The target is a GST N-terminal domain-containing protein from Alveolata.

Target sequence: MQSLQFCAMARLFLAALLCTQGAVSGALLSRNAAFQPGLENMPSGSPRLYGYEHSHYTLRCRMVLGLKRIPYRMIWVAEDDAETPTNLVGKKITPIMEIPGEGAMCESLDIIERLEGDGKFGPRLLKQKTDRSDIDAWIKKLSIPMRNLGRPRYIRSSVLPEFHSSSARQRFVTTHPLPFPDSGKTLSKADWAQLAPEERVRVYDHYWDKSAELLEEMNEVLQQGEGLIDSADAVSPHGLSFDDVFFYSRMRGISLIKGLKMPPSLDAYLNKMAEKSDVPLLNQMAL

Starting minibinder sequence: MKVTKIYLLINDFGYLHIFVEFENGTVYLLPPLKVRDNDDDDDDLYDKFVKIIKDFGNLELTKEQAKKIIKKARKKEINERLVVDIDEL

Co-folded model of the target and the binder:
Amino acid sequence: MQSLQFCAMARLFLAALLCTQGAVSGALLSRNAAFQPGLENMPSGSPRLYGYEHSHYTLRCRMVLGLKRIPYRMIWVAEDDAETPTNLVGKKITPIMEIPGEGAMCESLDIIERLEGDGKFGPRLLKQKTDRSDIDAWIKKLSIPMRNLGRPRYIRSSVLPEFHSSSARQRFVTTHPLPFPDSGKTLSKADWAQLAPEERVRVYDHYWDKSAELLEEMNEVLQQGEGLIDSADAVSPHGLSFDDVFFYSRMRGISLIKGLKMPPSLDAYLNKMAEKSDVPLLNQMAL
Amino acid sequence: MKVTKIYLLINDFGYLHIFVEFENGTVYLLPPLKVRDNDDDDDDLYDKFVKIIKDFGNLELTKEQAKKIIKKARKKEINERLVVDIDEL
């Protein structure tokens, strides 16, 4: 059993050629999936997972699929594509999992329960989440520089497939506030969306330009996490669990940020979990 | 596992997005490559494309095959997908 490797987009752009039956919306990005090794043939009942490369909710589902060695097809959705999710589940939400013969469903934890909850996809693999308030506090501290470093990076180079077009990048910026540089204030999504487009872009450019200062802040907080991770095999002492699903999915995206000084325990964990889950790190795309 | 198709598109930011499909129907995203405006000047791009397809897709393309593939992708509209069937190389 061995895996390969990595993932992405979607908007194909797309002309789903070949998605045969059930290849709805596949006109965009049919067959664009990051895959795990060991997939000899994709069974006709294999799940299709629609989502974003940057989304930690999508990553939760990809991790479970990968850890359980379930063959599936990843379909990346463009950030400005509301039509595909709406046609599948009646609303603009991702991730969405579609199982032939069962239809489509959303909500990452419901998807995971479907994958773990009966025998179709093998036995339950993950132990229950524990209370890791120490990790929760650490991630809370990290979340601010992660947001401010991460969001400009998503749209600056368009290396992730959901951001393949100017329209997709503009929609992301319009819906994802960053704090104003002089006041530190973060507007509501509604008020932020009402700003002139060039003002939203100026705020994003500010945080890109401020990357060196934000990297120093993030590197300091990263160091505070040394000792919180039990081992490279699992973040908590009782072994592989939902703690890992929530932790890796939140932390994987930092690999898109060039210049981080990774604590050795976190670095070892991230690399091993990337291999185990077949959800690769983004280091080769980092900026 | 054996690559059967390569999907390419050039986005409006100048990146060549690359996906490989294996015979079991799975598709991987490969690291994208920055594309210059001029087709004939980009020998470095062809070398990088060959290397990425080899490293991630376990498929050996010649530089001439890479050049032909990328030239076809450049003739597509921005964000328009090119599908390359390996059997047709």
């Amino acid at each position: 059993m061995q895996s390969l490797q990595f993932c992405a987009m979607a908007r194909l752009f797309l002309a789903a050629l070949l998605c045969t039956q059930g290849a709805v919306s596949g006109a965009l990005l049919s067959r664009n999936a990051a895959f795990q090794p060991g997939l000899e043939n994709m069974p006709s009942g294999s799940p299709r997972l629609y989502g974003y490369e940057h989304s930690h909710y999508t990553l939760r589902c990809r991790m479970v699929l990968g850890l359980k060695r379930i063959p599936y097809r990843m379909i990346w959705v463009a950030e400005d594509d509301a039509e595909t999710p709406t046609n599948l589940v009646g609303k603009k939400i991702t991730p969405i999992m579609e199982i032939p013969g069962e239809g489509a469903m959303c909500e990452s934890l419901d998807i995971i329960e479907r994958l773990e909850g009966d025998g179709k996809f093998g036995p339950r693999l993950l132990k229950q989440k524990t209370d890791r308030s120490d990790i929760d506090a650490w991630i809370k501290k990290l979340s601010i520089p992660m947001r401010n470093l991460g969001r400009p990076r998503y749209i600056r180079s368009s290396v992730l497939p959901e951001f393949h077009s100017s329209s997709a990048r503009q929609r992301f910026v319009t819906t994802h506030p960053l704090p104003f540089p002089d006041s530190g204030k973060t507007l509501s999504k509604a008020d932020w969306a009402q700003l002139a487009p060039e003002e939203r872009v100026r705020v994003y450019d500010h945080y890109w330009d401020k990357s060196a200062e934000l990297l120093e802040e993030m590197n300091e907080v990263l160091q505070q996490g040394e000792g919180l991770i039990d081992s490279a095999d699992a973040v908590s002492p009782h072994g592989l669990s939902f703690d890992d699903v929530f932790f890796y999915s939140r932390m994987r995206g930092i690999s898109l940020i060039k210049g981080l000084k990774m604590p050795p325990s976190l670095d070892a964990y991230l690399n091993k979990m990337a291999e185990k889950s077949d959800v690769p790190l983004l280091n080769q795309m980092a900026l | 596992m054996k690559v059967t198709k390569i999907y390419l598109l050039i986005n409006d930011f100048g990146y060549l997005h690359i996906f490989v499909e294996f015979e079991n129907g799975t598709v991987y995203l490969l690291p994208p490559l920055k594309v210059r405006d001029n087709d004939d000047d980009d020998d470095d791009l062809y070398d990088k494309f060959v290397k990425i397809i080899k490293d991630f897709g376990n498929l050996e393309l010649t530089k001439e095959q890479a050049k032909k593939i990328i030239k076809k992708a450049r003739k597509k509209e921005i964000n328009e997908r090119l599908v390359v069937d390996i059997d047709e190389l």

All structures and binding effects described here are computed predictions, not experimental measurements.

## Candidate 1

What does L30→F do to a binder strand position that only grazes target M285? The candidate ranks far worse than its parent, the starting design. The model cannot place it reliably, and so faint an original contact does not explain the drop.

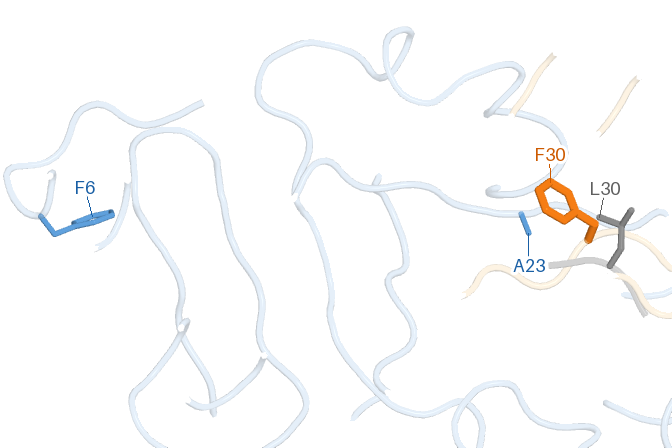
L30→F with target F6 and A23; the old side chain is gray, the new one orange and target residues blue. These views use one predicted model apiece and draw its polar contacts as dashes; the discussion ignores those that don't recur across predictions.

## Candidate 2

Binder N11 rests against target H164, so how does the longer amide of N11→Q fare? It comes out far behind in the prediction, with no dependable binding arrangement. Since the chemistry is similar, length probably matters here.

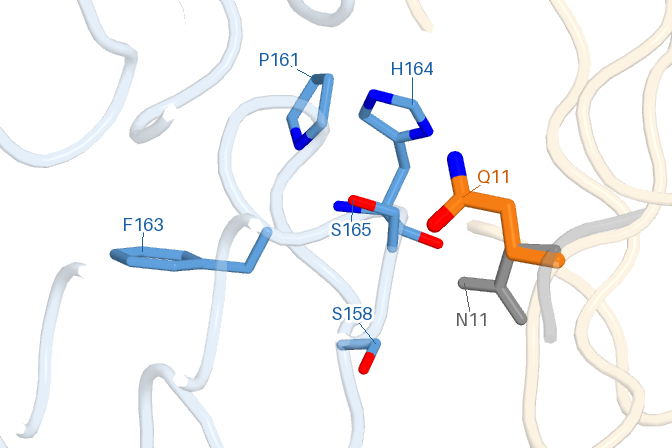
N11→Q, laid onto the parent's pose, with target S158, P161 and H164.

## Candidate 3

What follows from combining L9→W and L29→P? Binder L9 has no steady partner, while L29 touches target W76, P161 and M285. The pair scores far below the parent, and its placement is uncertain. Proline may disrupt the strand, though the bulky tryptophan could also be responsible.

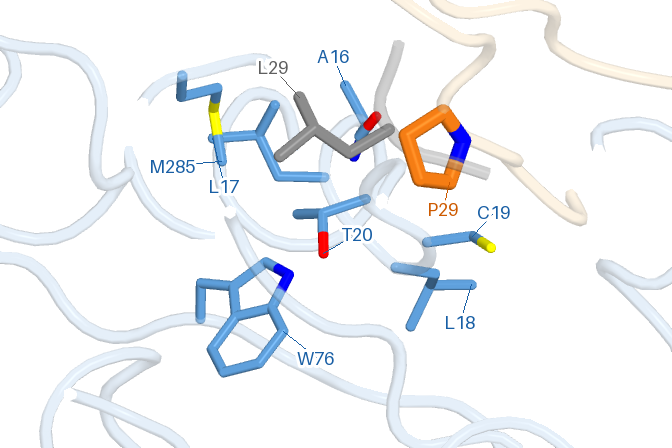
L29→P with target residues including W76 and M285.

## Candidate 4

How does F19→E affect the spot where the binder's ring meets target W76? By the model, this candidate is far less likely to bind. No reliable complex emerges, plausibly because a charged carboxylate is a poor substitute for aromatic packing.

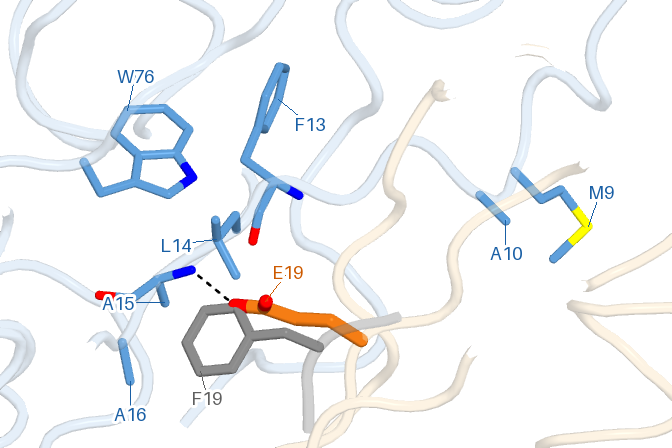
F19→E with target residues including W76.

## Candidate 5

Binder Y7 has no consistent target contact, so what comes of Y7→M? The candidate ranks worse and cannot be docked with confidence. The contacts offer no explanation.

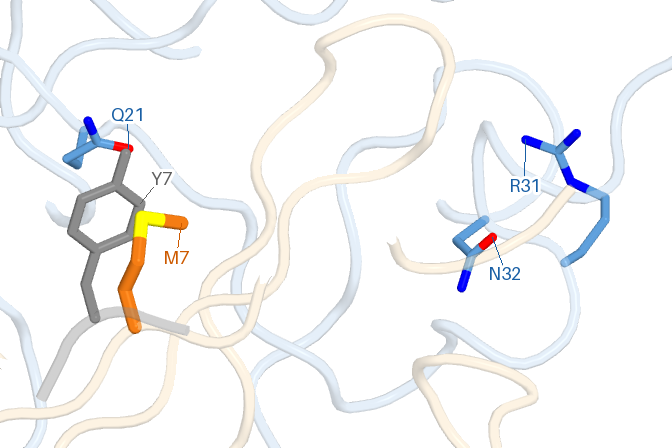
Y7→M with target Q21, R31 and N32.

## Candidate 6

What happens with F13→R, in a binder loop lying against target R156, S157, S158 and R169? The candidate scores above the parent and takes its place. R13 hydrogen-bonds to target S158 and the backbone of I155 and R156. These bonds seem to outweigh the cost of packing beside the target's R169, which is also positive.

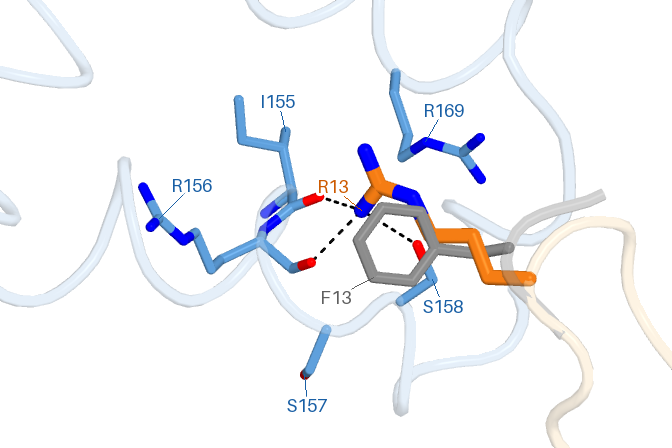
F13→R with target I155, R156, S157, S158 and R169.

## Candidate 7

How do N11→T and P31→S fare together? Binder N11 now hydrogen-bonds to the backbone of target S158 and touches H164, while binder P31 meets target Q284. The pair ranks far worse, leaving no trustworthy pose. A need for asparagine's exact reach would fit both substitutions at position 11, but losing the rigid proline may matter too.

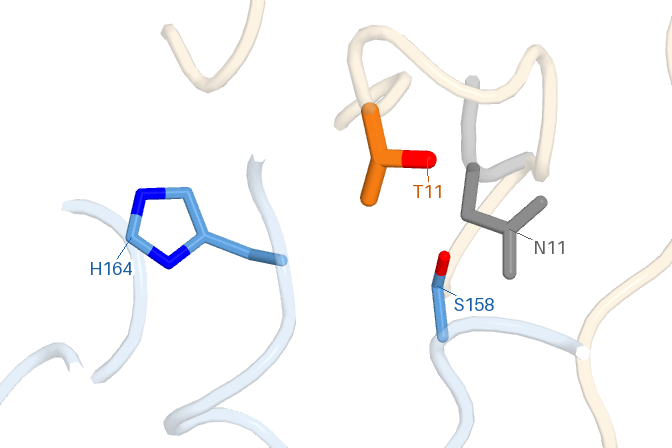
N11→T with target S158 and H164.

## Candidate 8

Binder L9 now brushes target A34 and F35, so what does L9→Y change? It comes out ahead in the prediction and is carried forward alongside R13. Y9 lies against target F35 and H164, suggesting that its ring spans a gap leucine cannot. Binder H17 also gains contact with target V159, and binder N79 bonds to the backbone of target H164.

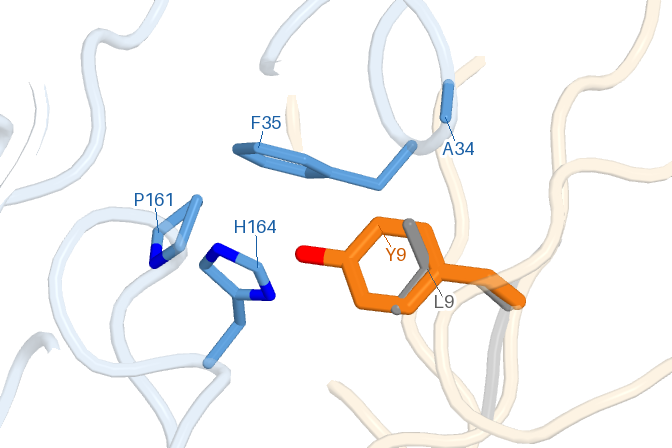
L9→Y with target A34, F35, P161 and H164.

## Candidate 9

What if E21→R reverses the charge of a binder residue salt-bridged to target R73? The candidate is less likely to bind, by the model. R21 hydrogen-bonds to the backbone of target N41 but sits near R73, so repulsion probably replaces attraction. Binder N79 also loses its bond to the target backbone.

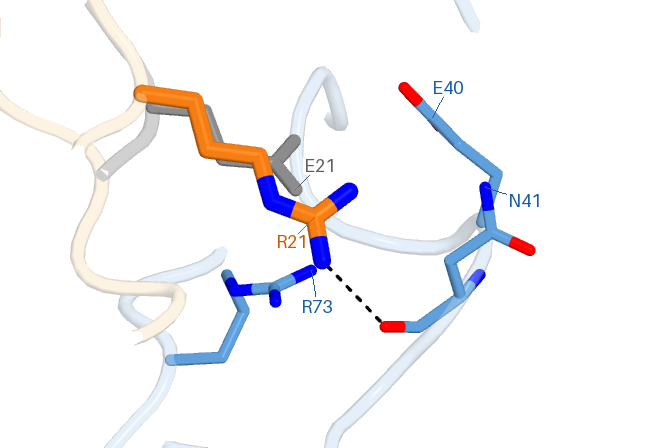
E21→R with target E40, N41 and R73.

## Candidate 10

What do H17→M and L29→F do on neighboring binder strands? H17 bonds to the backbone of target S158 and touches V159, while L29 meets target E53, W76, P161 and M285. The pair ranks better, and both substitutions join the parent.

M17 settles against target L160 and P161. F29 keeps leucine's partners and adds L160, although binder Y9 loses target H164. Fuller nonpolar packing is a likely reason, but neither substitution can be credited alone.

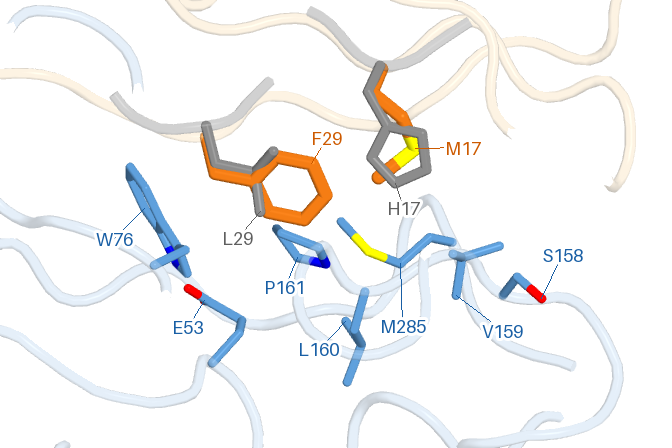
H17→M and L29→F with target E53, W76, L160, P161 and M285.

## Candidate 11

With binder Y7 now against target P37 and binder Y9 against target F35, how do Y7→L and Y9→N fare? They score far below the parent. Both smaller residues keep those partners, so the loss may lie in the broad surfaces that rings provide. Their separate effects are unknown.

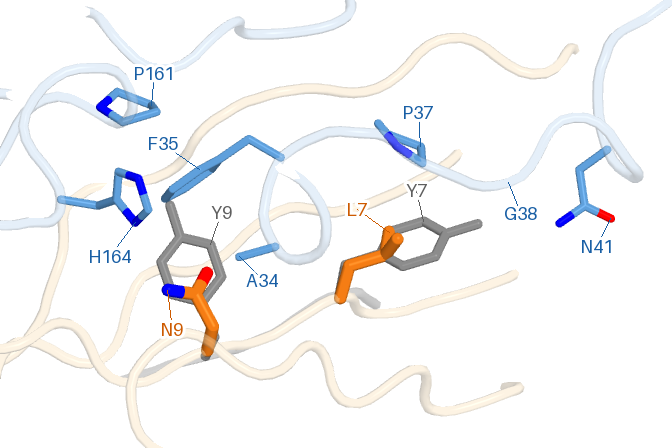
Y7→L and Y9→N with target residues including F35 and P37.

## Candidate 12

What does N24→D do in a binder loop that only skims target P43 and P71? It falls far behind in the prediction. D24 contacts P71 and binder Y9 regains target H164, but binder M17, V27 and N79 lose their links to target P161, R73 and the H164 backbone, respectively. The added charge may shift how the whole binder sits.

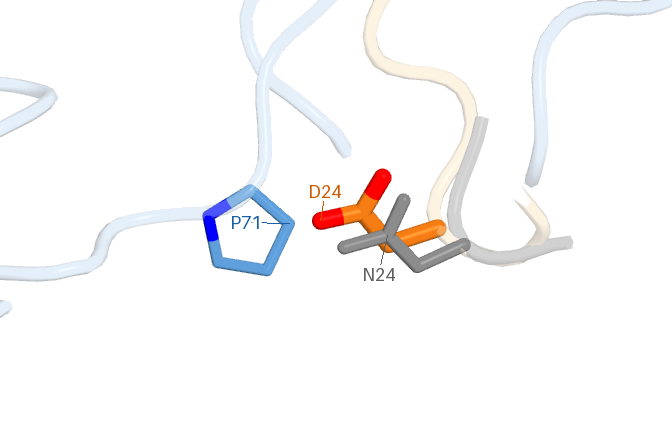
N24→D with target P71.

## Candidate 13

What comes of pairing Y15→L with N79→F? Binder Y15 touches target S157 and V159, and binder N79 hydrogen-bonds to target H164. The candidate ranks about level with the parent, which stays.

L15 meets target S158 and V159, while F79 lies against target H164 and S165. Gains elsewhere, including a salt bridge from binder K5 to target E40, may offset the lost hydrogen bonds.

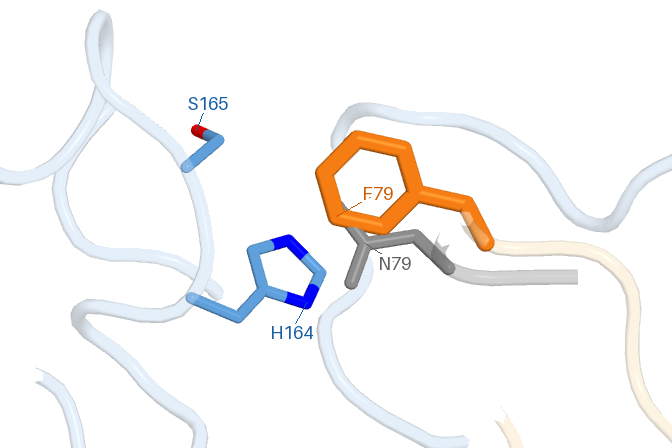
N79→F with target H164 and S165.

## Candidate 14

How does D87→S play out at a binder loop position with no regular target partner? The candidate scores about the same and is not kept. Serine finds no partner either, which probably explains the indifference.

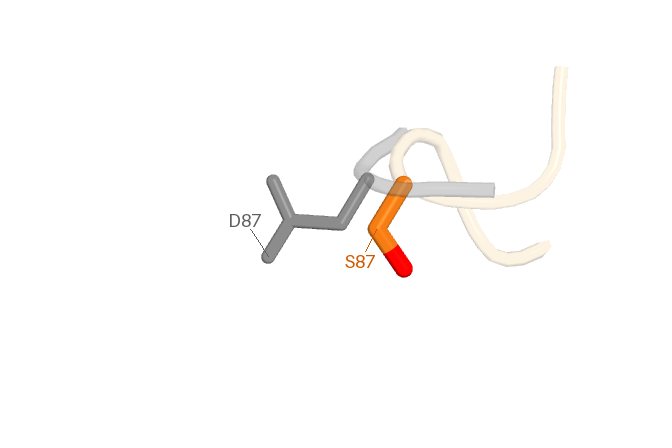
D87→S, with no target residue close enough to draw.

## Candidate 15

Binder T26 lightly touches target P71 and Y72, and binder F56 leans on target Q284, so what follows from T26→S and F56→L? The candidate is about as likely to bind, by the model, and the parent stays. S26 bonds to the backbone of Y72, L56 has no lasting contact, and binder N79 loses a bond to target H164. Gain and loss may cancel.

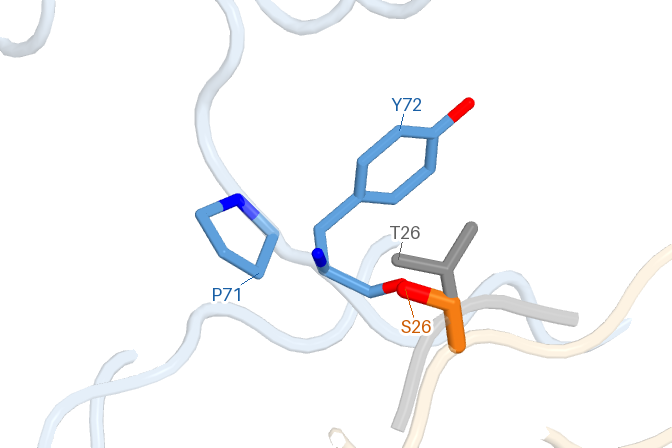
T26→S with target P71 and Y72.

## Candidate 16

What if N79→F comes with R81→P? In this binder loop, N79 hydrogen-bonds to target H164, and R81 to the backbone of target Q36. The pair ranks worse. F79 touches target R31, H164 and S165 without hydrogen bonding, and P81 has no steady partner. Since candidate 13 tolerates F79, proline is the likelier cause, though it is never tested alone.

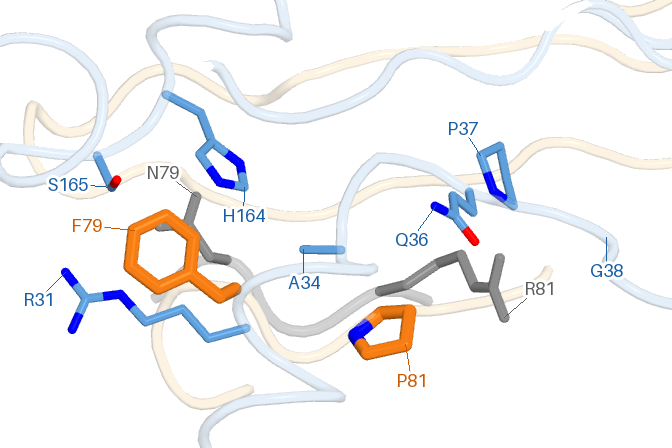
N79→F and R81→P with target R31, Q36, H164 and S165.

## The resulting design

Candidate 10 is the best overall. It carries L9→Y, F13→R, H17→M and L29→F, and comes out far ahead of the starting design in the prediction.

Final sequence: MKVTKIYLYINDRGYLMIFVEFENGTVYFLPPLKVRDNDDDDDDLYDKFVKIIKDFGNLELTKEQAKKIIKKARKKEINERLVVDIDEL

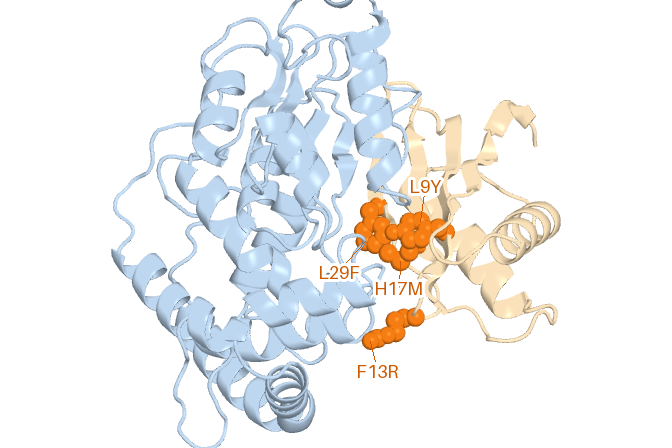
The final complex, with the target pale blue, the binder pale orange and side chains that differ from the start as orange spheres.

## What this target wants

The predictions favor binder strands with an aromatic and nonpolar face. Y7 and Y9 cover target P37 and F35, while M17, F19 and F29 together cover the target patch formed by W76, L160, P161 and M285.

Around that face, they favor well-placed polar groups. Binder N11 and R13 bond to the target backbone at S158 and R156, and binder D12 and E21 pair with target R169 and R73, respectively. Binder N79 and R81 reach target H164 and Q36, although N79 appears replaceable in some settings.

The predictions argue against a negative charge at binder position 19 or 24, a positive one at 21, a longer amide at 11, methionine at 7 and phenylalanine at 30. Paired substitutions also suggest, less firmly, avoiding a small polar residue at 9 and proline at 29 or 81.